The target is a pyridoxamine 5'-phosphate oxidase N-terminal domain-containing protein, with this sequence: MTTDGTLAKYRDIFEKKAFAHVATVGAGGAPQITPVWVDFDGKYIRFNTARGRVKDKNLQRHPHVALAAQDPDNPYRYVQVRGRAELTEQGAEAHIDALAKKYIGQDRYPWRRPGEVRVTVKVLPEHVQGMG

The starting design is a 75-residue minibinder: RKWRPVADDDPDRLPSADTPGFSVSRVYASDDGRVIAIISRYKDGPRFVTTFSFDAAADRFLSITVRPATDDDDD

Predicted starting complex, target first:
Amino acid sequence: MTTDGTLAKYRDIFEKKAFAHVATVGAGGAPQITPVWVDFDGKYIRFNTARGRVKDKNLQRHPHVALAAQDPDNPYRYVQVRGRAELTEQGAEAHIDALAKKYIGQDRYPWRRPGEVRVTVKVLPEHVQGMG
Amino acid sequence: RKWRPVADDDPDRLPSADTPGFSVSRVYASDDGRVIAIISRYKDGPRFVTTFSFDAAADRFLSITVRPATDDDDD
């Protein structure tokens, strides 16, 4: 099954309230893993972070990213993706608000810090595999 | 291979980890730091281990695994 075909099979996981574990590459090649809210815009799997976070720094240095998400309706069903990240501040405030609406039903993301600059991370999938 | 616990005091953790219905119980790294694993579950569901490995020589992620956790995953 091609990358596009496998992504289509598991796309619904990214449309649900799944949590994605995202791995980024730190200095010296040591990975960092964190769970994130996620969505899919038809081309990119997306999550949101802020300038200065470890994910932001890692992806600016090394755009390689990996993620895995289990179906919240069946955790034995999952998708895993390796790809490349594109980072943008443009639209990132609206994006984190959209994720807050999806995951917790709030129109505004409630945990912003003063002076924080939000960043949308757009993952272009290069390898997609799944189970279930 | 031995797993070492990773301290859960990273100041860059996203608030999304605090969403009800999902929890993280452990983060582990291999001795060389090139393999990292996280134990998590959706509310009231079974725990799973998700593992990532990075190949520094090839400058790419080598593998991702997702499997049910067992008692051996608790240190």

The binder lays its sheet across the target's strands. Its Ile36, Ile38, Phe52 and Phe61 cover a largely nonpolar patch that includes target Ala23, Ile33 and Ala66, and its Ser40 hydrogen-bonds to target His21. Binder Phe48 rests against target Pro75 and Tyr76, while a loop brings binder Asp12 to target Arg53. All structures and binding effects here are computed and would need confirming by experiment. Each trial edits the best design so far, called the parent.

Is the G45N, D59G variant predicted to bind less well than the starting design?

No, better, and both edits are kept. Asn45 gains contact with target Pro75, and the backbone of Gly59 hydrogen-bonds to target His62, which the aspartate only grazes. Either edit could be responsible.

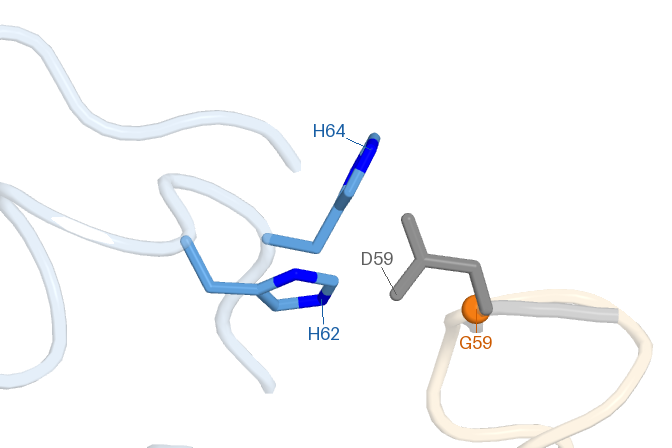
D59G beside target His62 and His64, with the old side chain gray, the new one orange and target residues blue. The close-ups each come from a single predicted structure, whose polar contacts are dashed; only those that persist from model to model count as bonds in the text.

Should D18K bind more tightly or more loosely than the parent?

More tightly, by prediction, and it is kept. Both side chains lie against target Trp111, but a long, positively charged lysine plausibly suits an aromatic ring better. Nearby, binder Pro11 and Asp12 gain hydrogen bonds to target Arg53 and Val54, though Asp12 loses its salt bridge to Arg53.

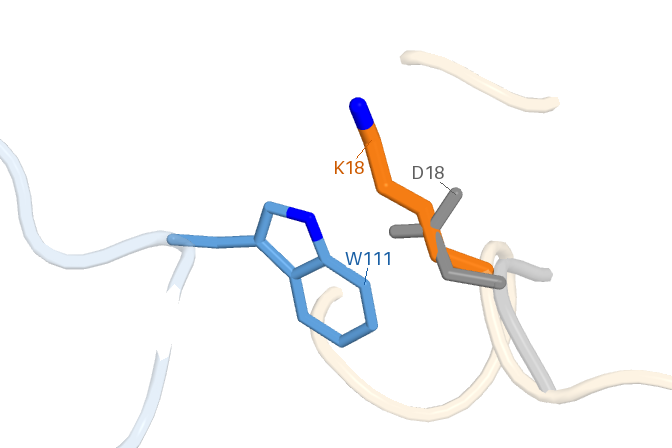
D18K beside target Trp111.

What is the expected effect of K2R, S16P and Y28K?

They are expected to enhance binding, and all are carried forward. Pro16 gives up serine's hydrogen bond to the target backbone, but its ring extends the contact from target Phe19 and Pro35 to Val36 and Trp37. Binder positions 2 and 28 make no lasting contact, so proline is the likeliest contributor, though it is not tested alone.

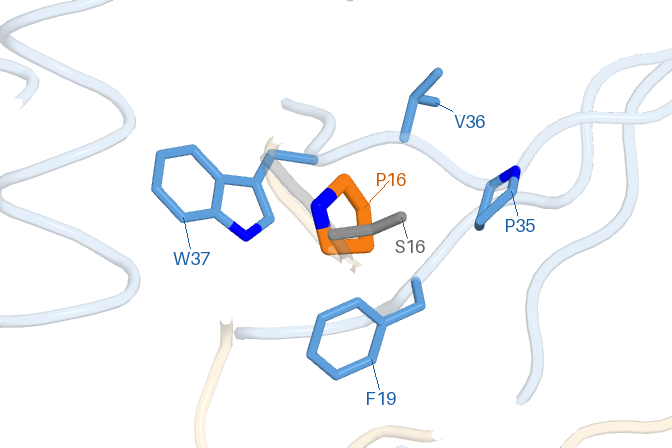
S16P with target Phe19, Pro35, Val36 and Trp37.

What happens to binding with P16D, I36L and G59D?

It is predicted to fall, so the parent stays. Asp16 only brushes target Pro35, giving up proline's broad nonpolar contact, which may explain the decline. Leu36 touches the same residues as isoleucine, and Asp59 adds a hydrogen bond to target His62.

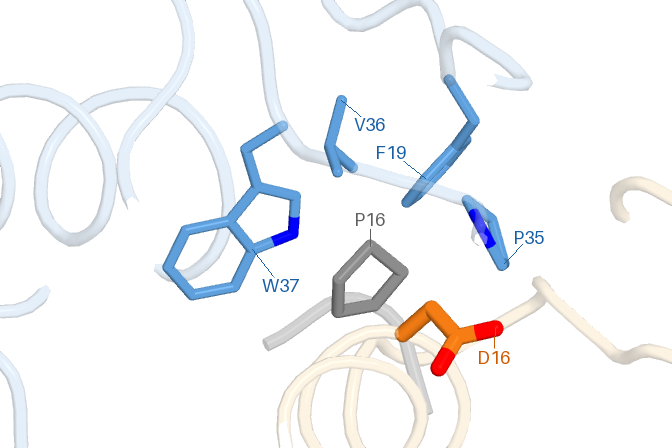
P16D with target Phe19, Pro35, Val36 and Trp37.

Is the K18D, K28Y, G59D variant predicted to bind less well than the parent?

Yes, far less well. Each edit restores a starting residue. Asp18 still meets target Trp111, Tyr28 stays off the interface, and Asp59 moves its hydrogen bonding from target His62 to His64. Binder Pro11 and Asp12 lose hydrogen bonds, suggesting a less well seated loop.

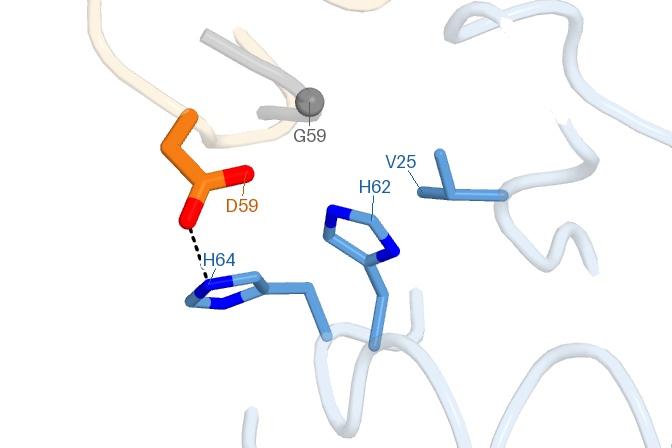
G59D near target Val25, His62 and His64.

Would R13L with A56P tighten or loosen binding?

Neither: predicted binding is about the same, and the parent is retained. Leucine lies against target Pro35 as arginine does, so the charge seems dispensable. Pro56 loses only a glancing contact with target Gly29.

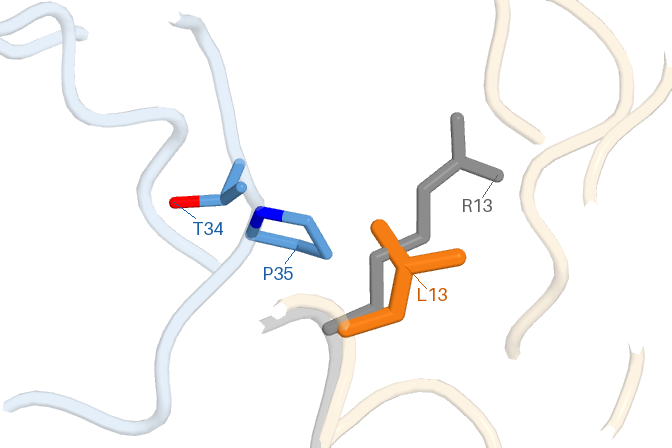
R13L beside target Thr34 and Pro35.

What effect should F52M and L62S have?

They are expected to have little effect, and are not kept. Flexible, nonpolar Met52 retains phenylalanine's contacts with target Ala23, Ile33, Ala66 and Leu67, though not His21. Ser62, like leucine, hardly reaches target Arg82.

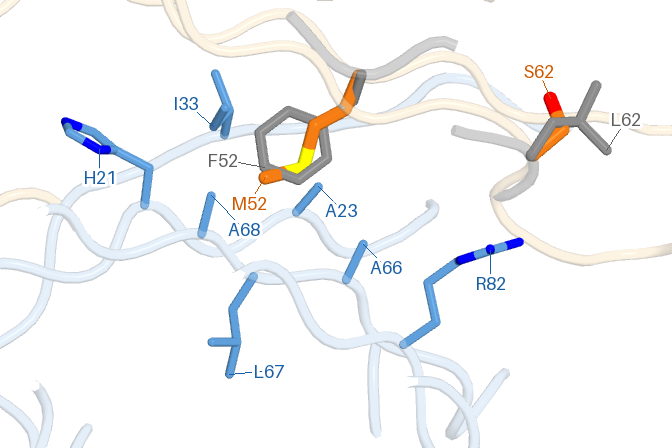
F52M and L62S with target His21, Ala23, Ile33, Ala66, Leu67 and Arg82.

What becomes of binding with D12G and P16D?

It stays about level in the prediction, and the parent stands. Gly12 loses the aspartate's whole network, including a salt bridge to target Lys55. Asp16, however, now forms salt bridges with target Arg53, Lys55 and Arg118. The loop appears to rearrange so that one aspartate stands in for the other, which may be why P16D fares differently when Asp12 is present.

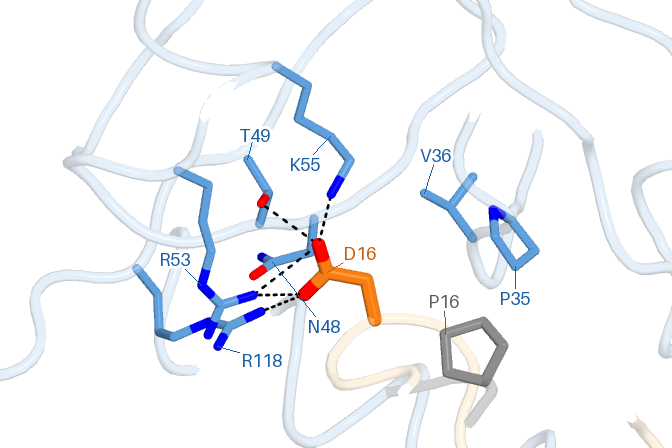
P16D near target Thr49, Arg53, Lys55 and Arg118, with the old binder laid onto the new pose.

Does the G59Y, R60Y variant bind less well than the parent?

Yes, predicted binding is much weaker. Tyr59 lies against target Val25, Gly29 and His62 but lacks glycine's backbone hydrogen bond, while Tyr60 loses arginine's hydrogen bond to target His64. Aromatic bulk seems a poor exchange for these polar links.

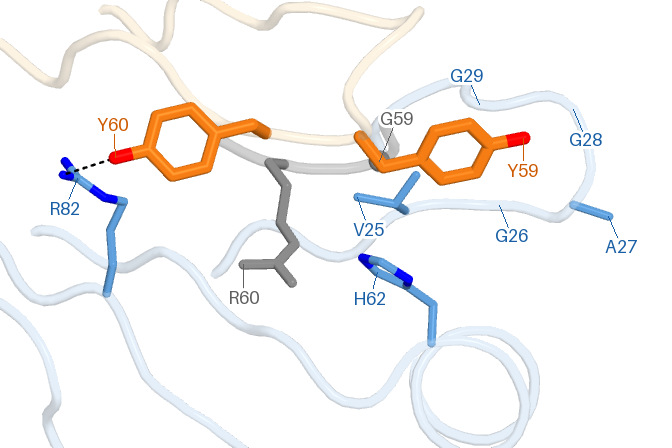
G59Y and R60Y near target Val25, Gly29, His62 and Arg82.

Do K18F and A56K make binding tighter or looser?

Looser, as modelled. Phe18 adds target Trp37 and Tyr109 to its Trp111 contact, but binder Pro11, Arg13 and Pro15 lose contacts, so the ring may gain its place at its neighbours' expense. Lys56 only skims target Gly28 and Gly29.

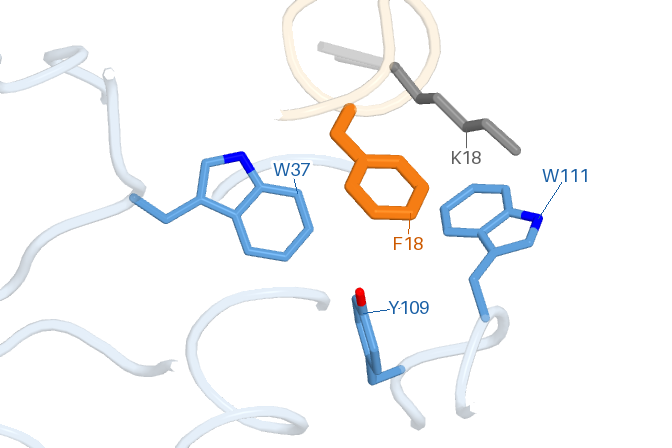
K18F with target Trp37, Tyr109 and Trp111.

How are D12L, F22Q and V66W expected to affect binding?

They are expected to diminish it greatly, and the pose shifts. Leu12 cannot reproduce aspartate's polar bonds to target Gln32, Val54 and Lys55, and meets Pro31 instead. Gln22 keeps target Phe19 but loses His21 and Pro35, while the bulkier Trp66 finds no new partners.

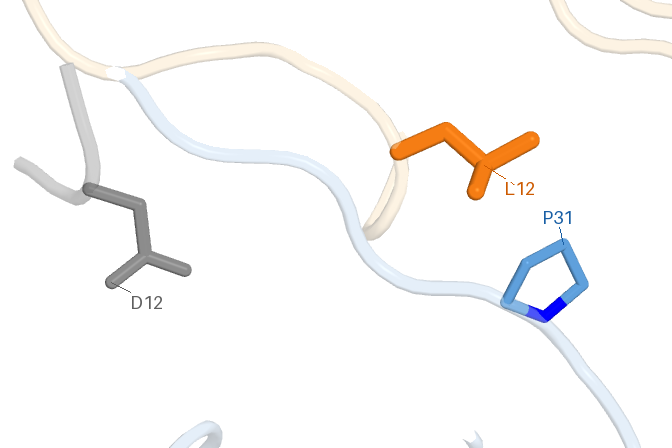
D12L beside target Pro31, with the old binder laid onto the new pose.

What happens to binding in the D10L, K18L, I38T variant?

It drops sharply in the prediction, with the binder in a different pose. Leu10 remains marginal, Leu18 leaves target Trp111 for Ile104, and the smaller, polar Thr38 loses most of isoleucine's contact with target His21 and Ile33. These changes could be causes or consequences of the move.

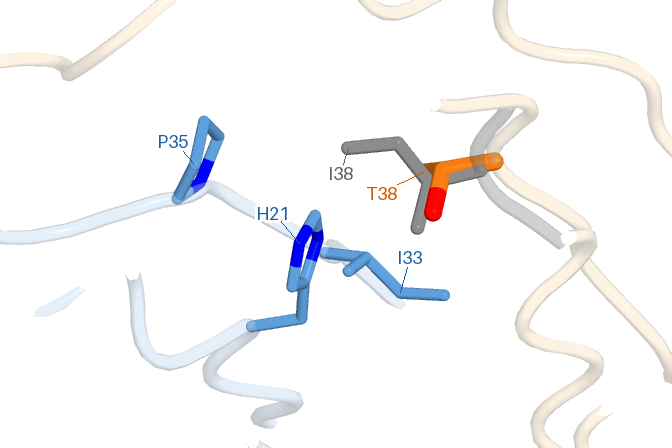
I38T near target His21, Ile33 and Pro35.

Is the S40A, F48I, I64T variant predicted to bind less well than the parent?

Yes, less well. Ala40 lacks the hydroxyl that bonds to target His21, and Ile48 no longer reaches target Pro75 and Tyr76. Thr64 adds a hydrogen bond to target Gln80, apparently too little to compensate.

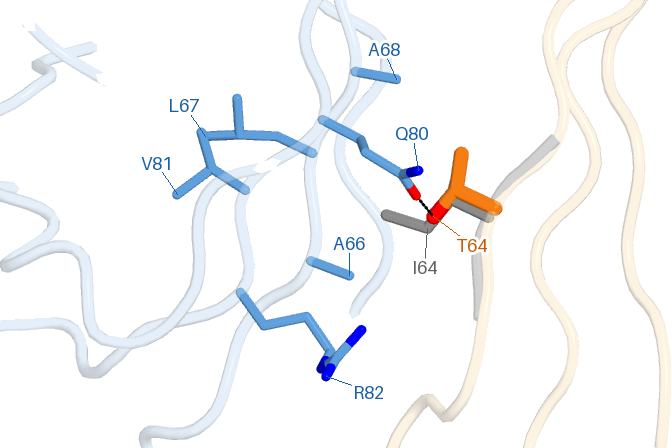
I64T near target Ala66, Gln80 and Arg82.

Should L62P bind more tightly or more loosely?

Neither: it is predicted to bind about as well, and is not adopted. The backbone of Pro62 gains a hydrogen bond to target Arg82 as binder Phe61 loses its own, seemingly an even trade.

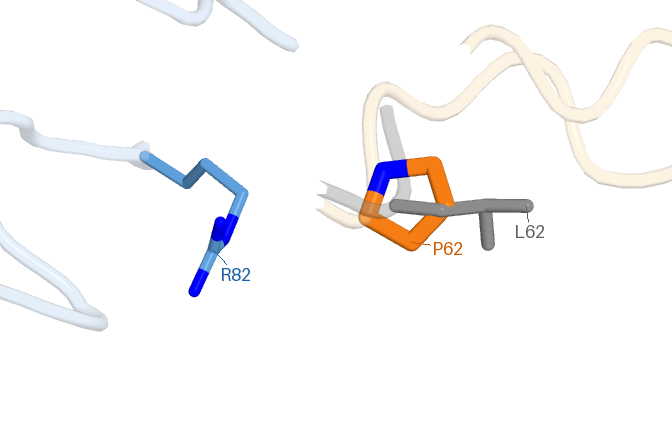
L62P beside target Arg82.

What is the expected effect of L62V?

Essentially none, so leucine stays. Both side chains only graze target Arg82, which suggests that shortening this one sacrifices little.

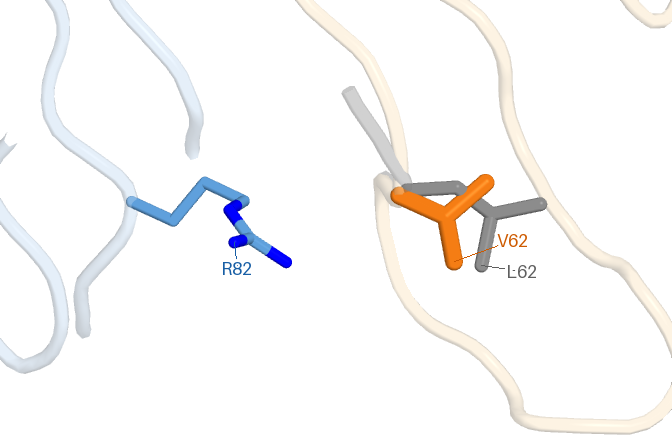
L62V beside target Arg82.

How does binding respond to D10E, L62Y and I64K?

It is predicted to weaken, and the pose differs. Glu10 gains salt bridges to target Arg53 and Lys55, but Tyr62 has no stable partner and Lys64 leaves target Gln80, and its backbone hydrogen bond there, for Tyr78. A charged side chain may sit poorly at this edge of the nonpolar patch.

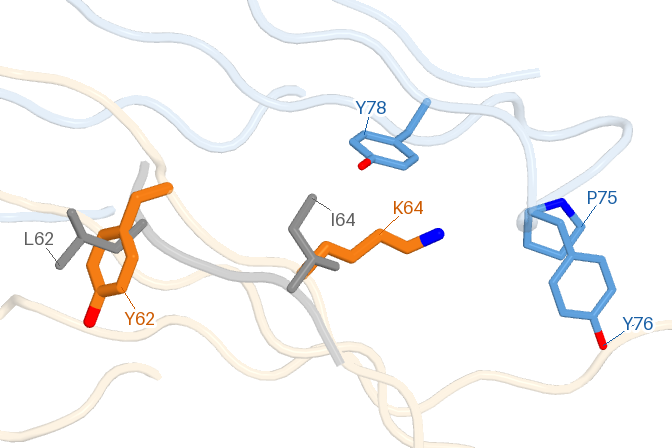
I64K and L62Y with target Pro75, Tyr76 and Tyr78, the old binder laid onto the new pose.

Does the N45V, I64L variant bind less well than the parent?

Yes, far less well by prediction. Val45 loses asparagine's contact with target Pro75, while Leu64 keeps target Gln80 and adds Ala66, Leu67 and Arg82. Elsewhere, binder Tyr42 leaves target Pro72, and binder Arg60 loses its bond to target His64. The contacts do not readily explain so large a drop.

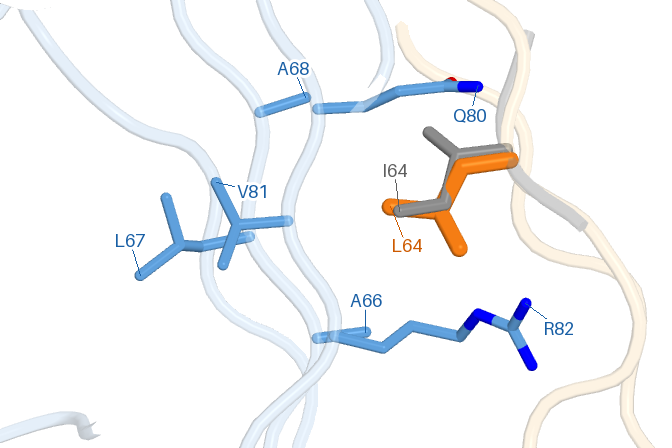
I64L with target Ala66, Leu67, Gln80 and Arg82.

Would I38V with F61G bind more tightly or more loosely?

More loosely, as computed. Val38 preserves the contacts with target His21 and Ile33. Gly61 removes a ring that spans target Ala23, Thr24, Val25, Ala66 and Arg82, and uncovering that surface is the likelier cause.

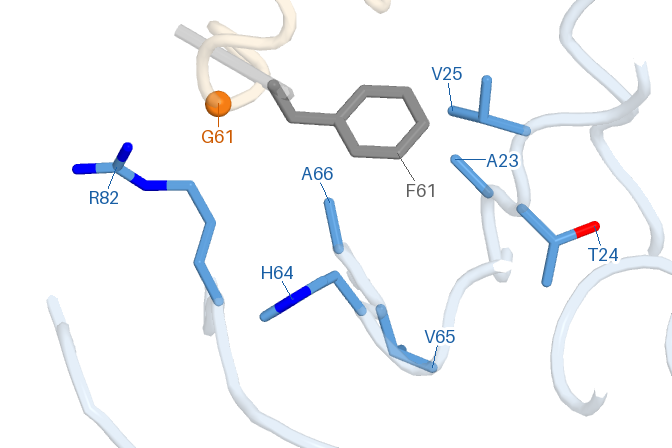
F61G near target Ala23, Thr24, Val25, Ala66 and Arg82.

What is F52W expected to do to binding?

It is expected to diminish it greatly. Tryptophan keeps all of phenylalanine's partners and adds target Ala68, but binder Phe22 and Ser40 lose their contact and hydrogen bond, respectively, with target His21. Since methionine is tolerated here, the larger ring probably crowds the site.

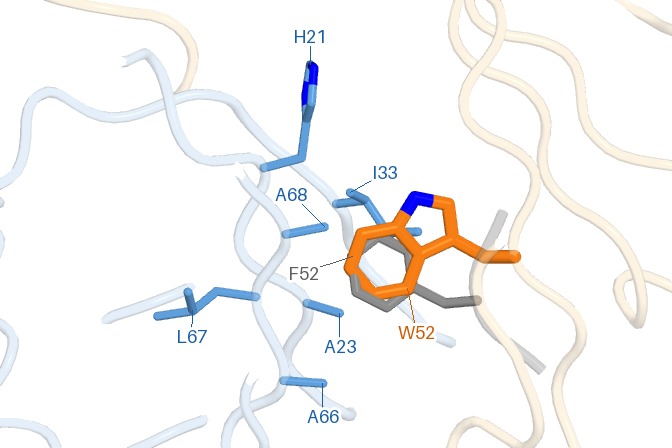
F52W with target His21, Ala23, Ile33, Ala66, Leu67 and Ala68.

Which design is best overall?

It carries K2R, S16P, D18K, Y28K, G45N and D59G, and is predicted to bind far better than the start, with a confidently modelled interface. Its sequence is: RRWRPVADDDPDRLPPAKTPGFSVSRVKASDDGRVIAIISRYKDNPRFVTTFSFDAAAGRFLSITVRPATDDDDD

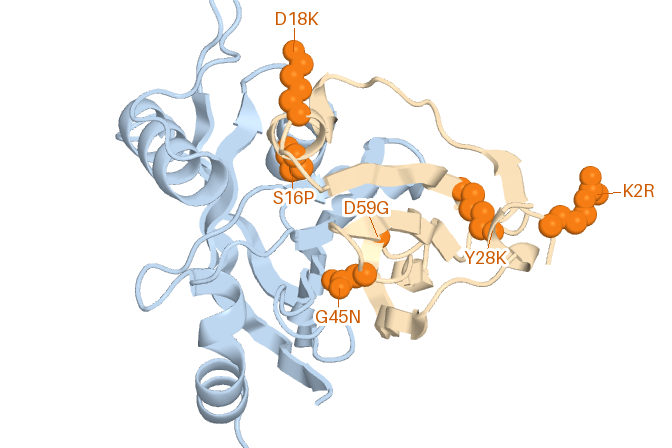
The final complex, with the target pale blue, the binder pale orange and side chains that differ from the start as orange spheres.

What does this target want from a binder?

The predictions favor a sheet with well-fitted nonpolar side chains at binder positions 36, 38, 52 and 61, over target Ala23, Ile33 and Ala66. Around them, they favor aromatic rings at 22 and 48, isoleucine at 64, and a hydroxyl at 40 for target His21. Binder Asn45 sits by target Pro75, and binder Gly59 and Arg60 supply hydrogen bonds to target His62 and His64.

In the binder's loop, they favor lysine at 18 against target Trp111, proline at 16 against target Pro35 and Trp37, and an aspartate within reach of target Lys55. Most of these preferences are inferred from combined edits, while Lys18 and the cost of Trp52 are shown singly.

Binder position 62 tolerates several replacements. The predictions argue against overfilling 52, stripping 61, placing tyrosines at 59 and 60, or adding contacts at the expense of those their neighbours already make.